User: The target is a dimethyladenosine transferase from Actinomycetota: MSTDRVSVTRTIPAPADRIFAVLADPARHAEIDGSGTVTAARGGSRTLRQGDSFGMDMRWGLRYATRNEVVELEPDRVIAWRTLAPFPLRLLFTGRTWRYDLRPVEGGTQVTETWDVSTEAPLGRPAVRRLADSTRRSMERTLERLEAVVADGHQR

The starting nanobody is: EVQLVESGGGTVQPGGSLRLSCEVSGTGYNIAALGWDRQAPGKQRELVATIFNPGVTVYADSVKGRFAISRDKDKNTVYLEMNNLKPEDTAVYYCDVYLINMHATFKADSWGQGTQVTVSS

How does it sit?

Expert: Its CDR3 lies against target Trp60 and Tyr64 and hydrogen-bonds to Arg96, while CDR2 covers a hydrophobic target patch from Pro88 to Phe93. Numbering is sequential along each chain. All structures and outcomes here are computed predictions, not measurements.

User: What does A32V do?

Expert: Ala32 in CDR1 touches target Phe93. The mutation is predicted to boost binding and is carried forward. Valine keeps that contact, probably filling the space more fully.

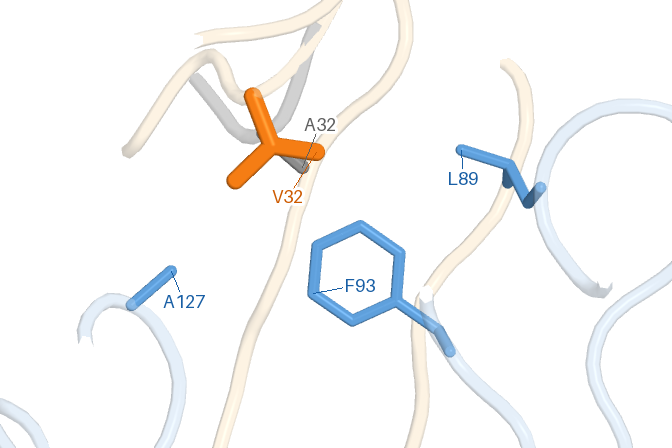
A32V is shown near target Phe93, with the old side chain gray, the new one orange and target residues blue. These views use one predicted model apiece and draw its polar contacts as dashes; the description keeps to bonds found in a majority of the models.

User: What about Y29F, N30D, I100P and M102E?

Expert: In CDR1, Tyr29 hydrogen-bonds to the backbone of target Trp60, which Asn30 grazes. In CDR3, Ile100 touches target Phe93, Ala127, Val128 and Leu131, and Met102 reaches target Trp98. This mutant is predicted to bind far worse than the best design so far. Asp30 gains a salt bridge to target Arg130, but Pro100 retains only Leu131, so lost hydrophobic contact may be responsible.

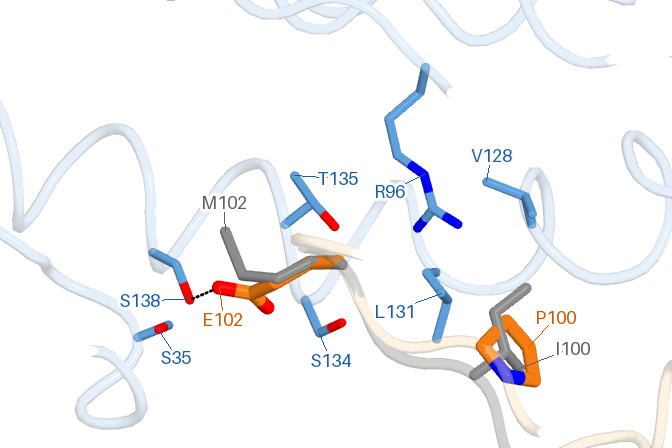
M102E and I100P are shown near target Arg96, Val128 and Leu131.

User: And Y29Q, V58N, F106L and S110G?

Expert: Binder Tyr29 and CDR3's Phe106 both meet target Trp60, CDR2's Val58 touches target Leu91, and Ser110 skims target Leu62. The combination is expected to reduce affinity sharply. Gln29 has no stable partner and Leu106 keeps only target Tyr64, suggesting the aromatic rings are missed.

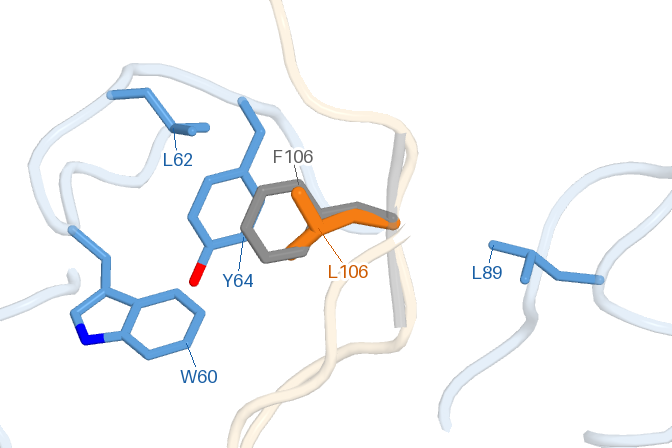
F106L is shown beside target Trp60 and Tyr64.

User: How do F52W and D109Y fare?

Expert: Phe52 in CDR2 nestles among target Pro88, Leu89, Leu92 and Phe93, while Asp109 in CDR3 brushes target Arg63. The calculation strongly disfavors the pair. No reliable structure emerges, so crowding by tryptophan is only a guess.

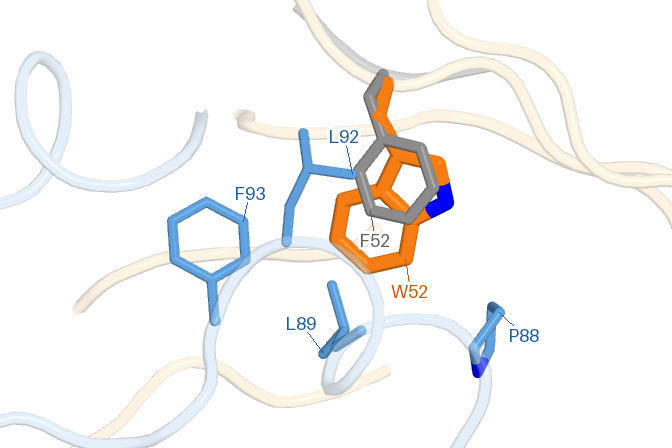
F52W is overlaid on the earlier design's pose, near target Pro88 and Phe93.

User: What about M102E alone?

Expert: Met102 touches target Ser35, Trp98, Thr135 and Ser138, and its backbone bonds to Arg96 and Trp115. Predicted binding is essentially unchanged, so methionine stays. Glutamate preserves the backbone bonds and adds a hydrogen bond to Ser138, perhaps offsetting the cost of burying a charge.

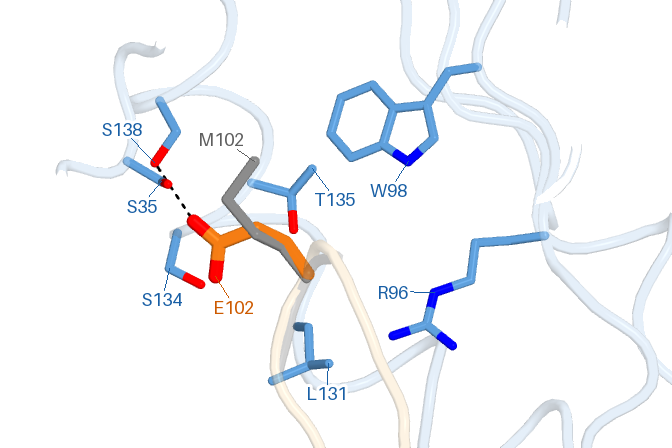
M102E is shown among target Ser35, Trp98 and Ser138.

User: And N30H with F106D?

Expert: Asn30 sits at the interface's edge, while Phe106 rests against target Trp60 and Tyr64. These mutations are predicted to diminish binding greatly. Asp106 forms a salt bridge with target Arg67 but leaves Trp60, and the charge pair may be a poor substitute for aromatic contact.

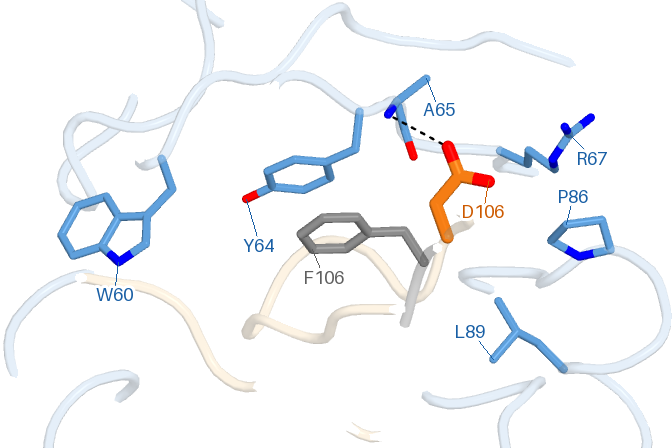
F106D is shown near target Trp60, Tyr64 and Arg67.

User: What happens with Y29F, V32A, M102E and T105V?

Expert: Tyr29, Val32 and Met102 meet target Trp60, Phe93 and Trp98, respectively. Thr105 in CDR3 touches target Leu89 and Phe93 and hydrogen-bonds to Arg96. The mutant is predicted to bind worse. Val105 keeps the nonpolar contacts but loses that bond, and undoing A32V probably also costs something.

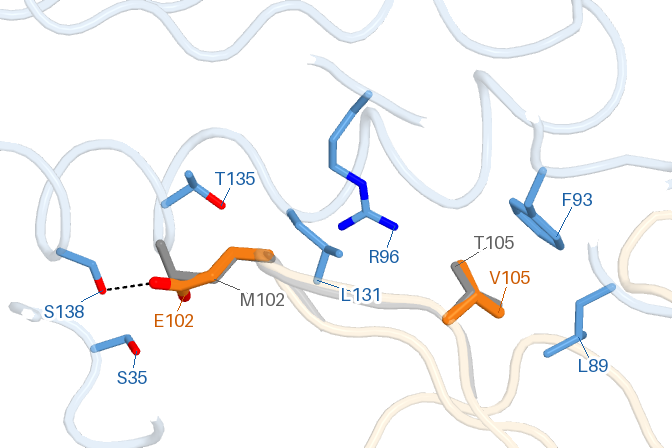
M102E and T105V are shown with target Phe93, Arg96 and Ser138.

User: How about F52R and N101H?

Expert: Phe52 occupies the hydrophobic patch, and Asn101 in CDR3 touches target Trp60 and bonds to Tyr64 and Arg96. Affinity is expected to fall steeply. His101 preserves those interactions, whereas Arg52 loses target Pro88 and Leu89, making charge in the patch the likelier cause.

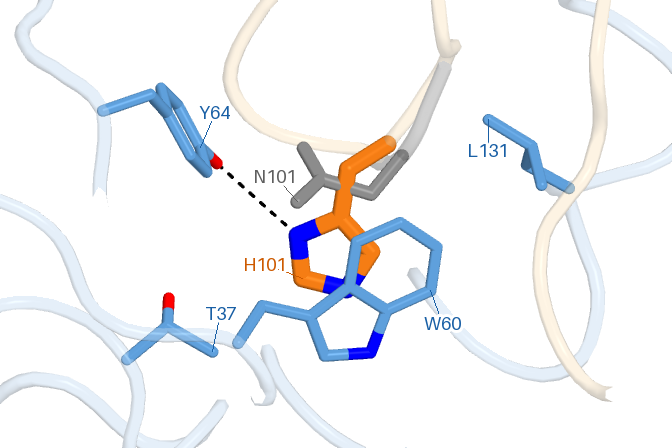
N101H is shown beside target Thr37, Trp60 and Tyr64.

User: What does A104S do?

Expert: Ala104 in CDR3 touches target Tyr64, and its backbone bonds to Arg96. The calculation has no real preference, so alanine remains. Serine loses the Tyr64 contact but keeps the backbone bond, which may matter more.

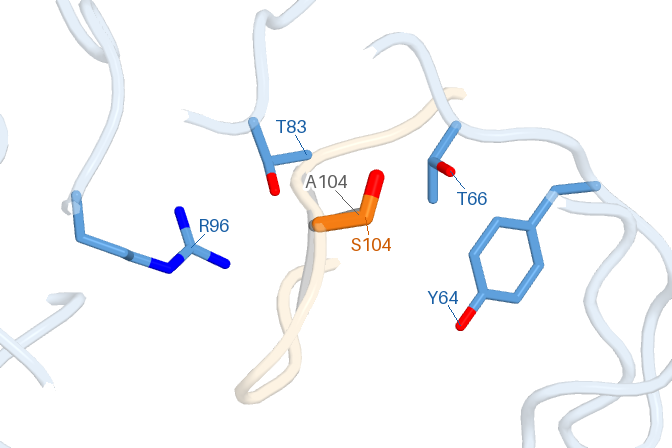
A104S is shown near target Tyr64 and Arg96.

User: And T50V, F52Y, I100K and N101S?

Expert: CDR2's Thr50 and Phe52 share target Pro88, Ile100 has nonpolar partners, and Asn101 bonds to target Tyr64. This mutant is predicted to bind much worse. The nanobody shifts, and Lys100 pairs with target Glu120 but approaches the positive Arg96. Repulsion and lost hydrophobic contact plausibly contribute.

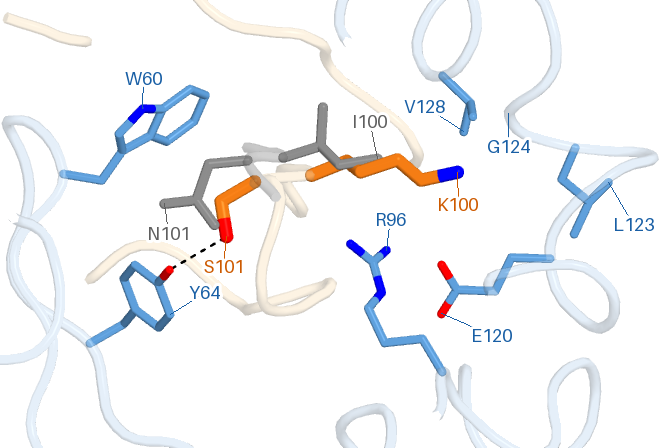
I100K and N101S are shown with target Tyr64, Arg96 and Glu120.

User: What about F52E by itself?

Expert: Phe52 spans the target patch from Pro88 to Phe93. The mutation is predicted to diminish binding severely. Glutamate still reaches Leu92 and Phe93 but loses Pro88 and Leu89. As a lone change, it is the clearest evidence that this nonpolar surface suits a ring better than a charge.

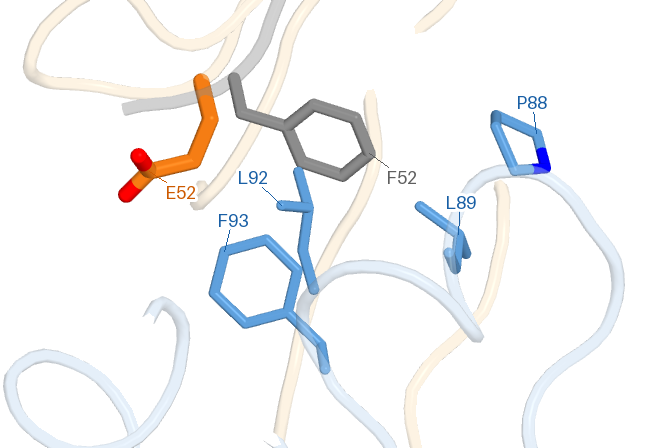
F52E is shown against target Pro88, Leu89, Leu92 and Phe93.

User: How do I100L, N101F, M102E and H103N fare?

Expert: Ile100, Asn101 and Met102 meet target Val128, Tyr64 and Trp98, respectively, while His103 hydrogen-bonds to target Asp33, Ser35 and Thr83. This CDR3 combination is expected to enhance affinity and joins A32V in the best design so far. Leu100 retains target Ala127, Val128 and Leu131, and Phe101 lies against target Trp60 and Tyr64. Glu102 bonds to target Ser134 and Ser138, and Asn103 to target Thr37 and Tyr64. Aromatic contact and rearranged hydrogen bonds may both help, but no single mutation can take the credit.

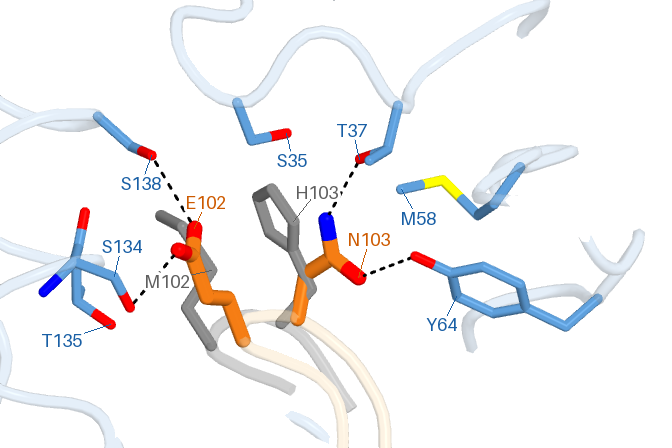
M102E and H103N are shown with target Thr37, Tyr64, Ser134 and Ser138.

User: What about Y29F, V32A, N103H and T105P?

Expert: Tyr29 now touches target Leu62, and Val32 target Phe93. Asn103 bonds to target Thr37 and Tyr64, and Thr105 to target Arg96. The calculation heavily disfavors this mutant. His103 recovers its earlier partners, but binder positions 104 and 105 both lose their bonds to Arg96, possibly because proline lacks a hydroxyl and constrains the loop.

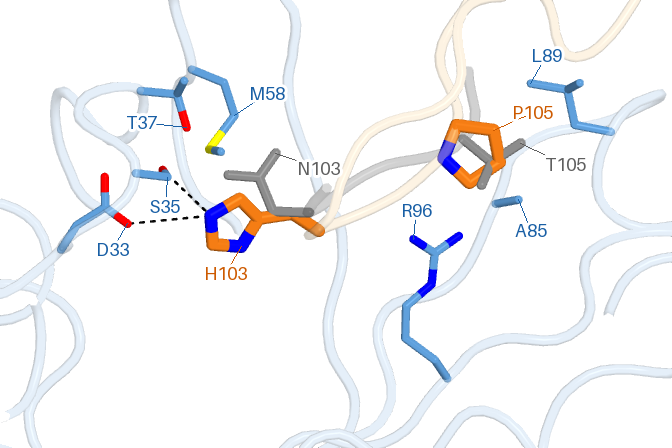
N103H and T105P are shown near target Asp33, Thr37 and Arg96.

User: And T50F with N103L?

Expert: Thr50 touches target Pro88, and Asn103 makes its hydrogen bonds beside target Met58. The pair is expected to reduce affinity greatly. Leu103 reaches target Trp98 but cannot make those bonds, while Phe50 takes target Pro88 and Leu89 away from binder Phe52. Either change could be responsible.

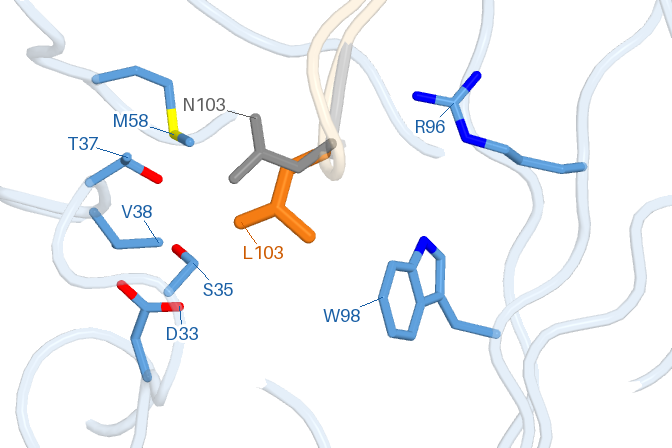
N103L is shown among target Thr37, Met58 and Trp98.

User: How about N30L and T50W?

Expert: Asn30 lightly brushes target Ala127, and Thr50 adjoins target Pro88. The mutant is predicted to bind far worse. Its placement is too uncertain for contacts to explain this, though tryptophan may be too bulky at position 50.

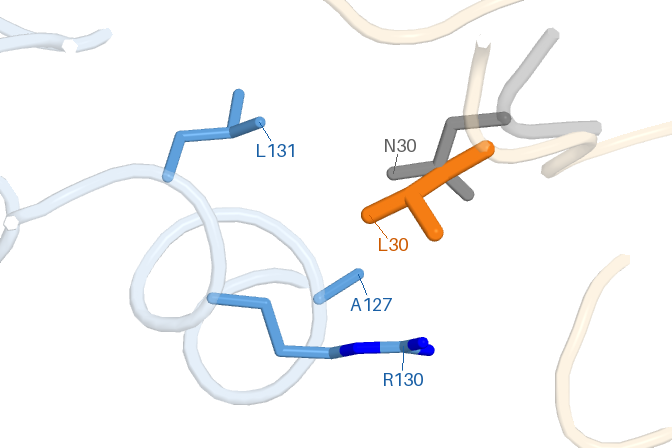
N30L is shown near target Ala127, Arg130 and Leu131.

User: What does Y98G do?

Expert: Binder Tyr98 in CDR3 leans on target Pro88 and Leu89. Predicted binding stays about level, and tyrosine is retained. Glycine hardly reaches Leu89, but new contacts elsewhere, including binder Leu100 with target Phe93, may compensate.

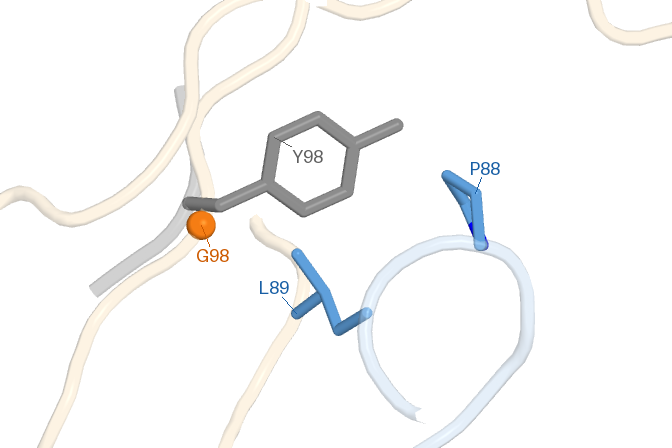
Y98G is shown beside target Pro88 and Leu89.

User: And V58M with Y98I?

Expert: Binder Val58 touches target Leu91, near where Tyr98 meets the patch. Together the mutations are predicted to diminish binding sharply. There is no dependable structure to explain why. Since glycine is tolerated at 98, losing the ring alone seems an unlikely cause.

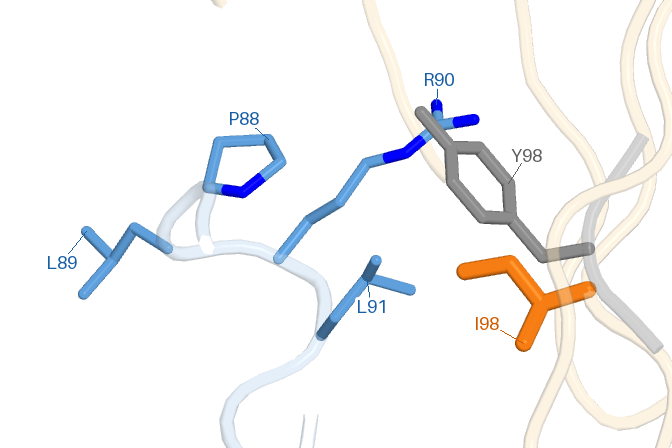
Y98I is shown near target Pro88, Leu89 and Leu91.

User: What about Y29F and P54V?

Expert: Tyr29 touches target Leu62, and Pro54 in CDR2 touches target Leu92. The pair is predicted to boost binding, and both are kept. Phe29 stays on Leu62, which binder Phe106 now also reaches, while Val54 only grazes target Leu92 and Leu123. A snugger fit around Leu62 is possible, but the contacts do not reveal which mutation helps.

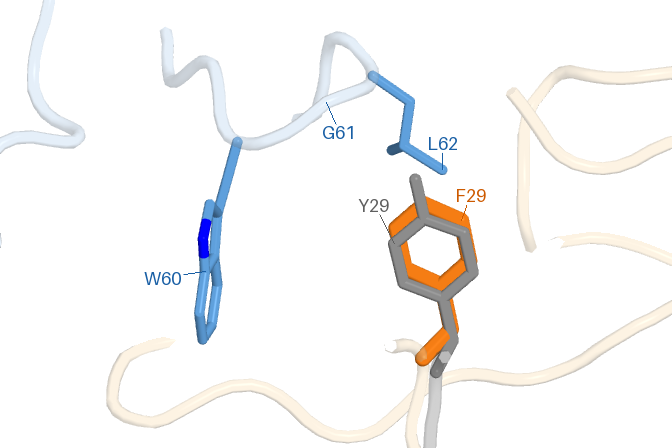
Y29F is shown beside target Trp60, Gly61 and Leu62.

User: Which design is best overall?

Expert: The one carrying Y29F, A32V, P54V, I100L, N101F, M102E and H103N is predicted to bind far better than the start, with a confidently modelled interface: EVQLVESGGGTVQPGGSLRLSCEVSGTGFNIVALGWDRQAPGKQRELVATIFNVGVTVYADSVKGRFAISRDKDKNTVYLEMNNLKPEDTAVYYCDVYLLFENATFKADSWGQGTQVTVSS

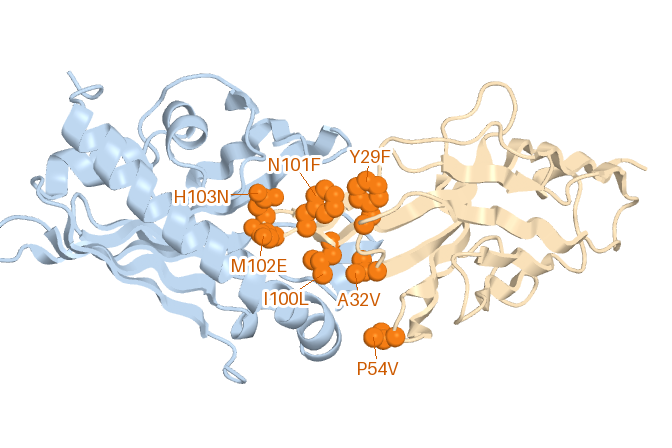
The final complex is shown with the target pale blue, the binder pale orange and the mutated side chains as orange spheres.

User: What does this target want from a binder?

Expert: The predictions favor nonpolar cover for the target's Pro88 to Phe93 patch, with the most direct evidence for binder Phe52 and Val32. In CDR3, they favor an aliphatic residue at 100 against target Val128 and Leu131, aromatic rings at 101 and 106 around target Tyr64, and hydrogen-bonding side chains at 103 and 105. Binder Thr105 and the loop's backbone hold target Arg96. These CDR3 preferences, like those for Phe29 and Val54, rest on combined mutations and are less certain.

The binder tolerates glycine at 98, glutamate at 102 and serine at 104. The calculation disfavors charge at 52 and, within combinations, large rings at 50, lysine or proline at 100, loss of the ring at 106, and changes that break the hydrogen bonds to target Arg96. A new salt bridge is not predicted to rescue any of the mutants that give up hydrophobic contact.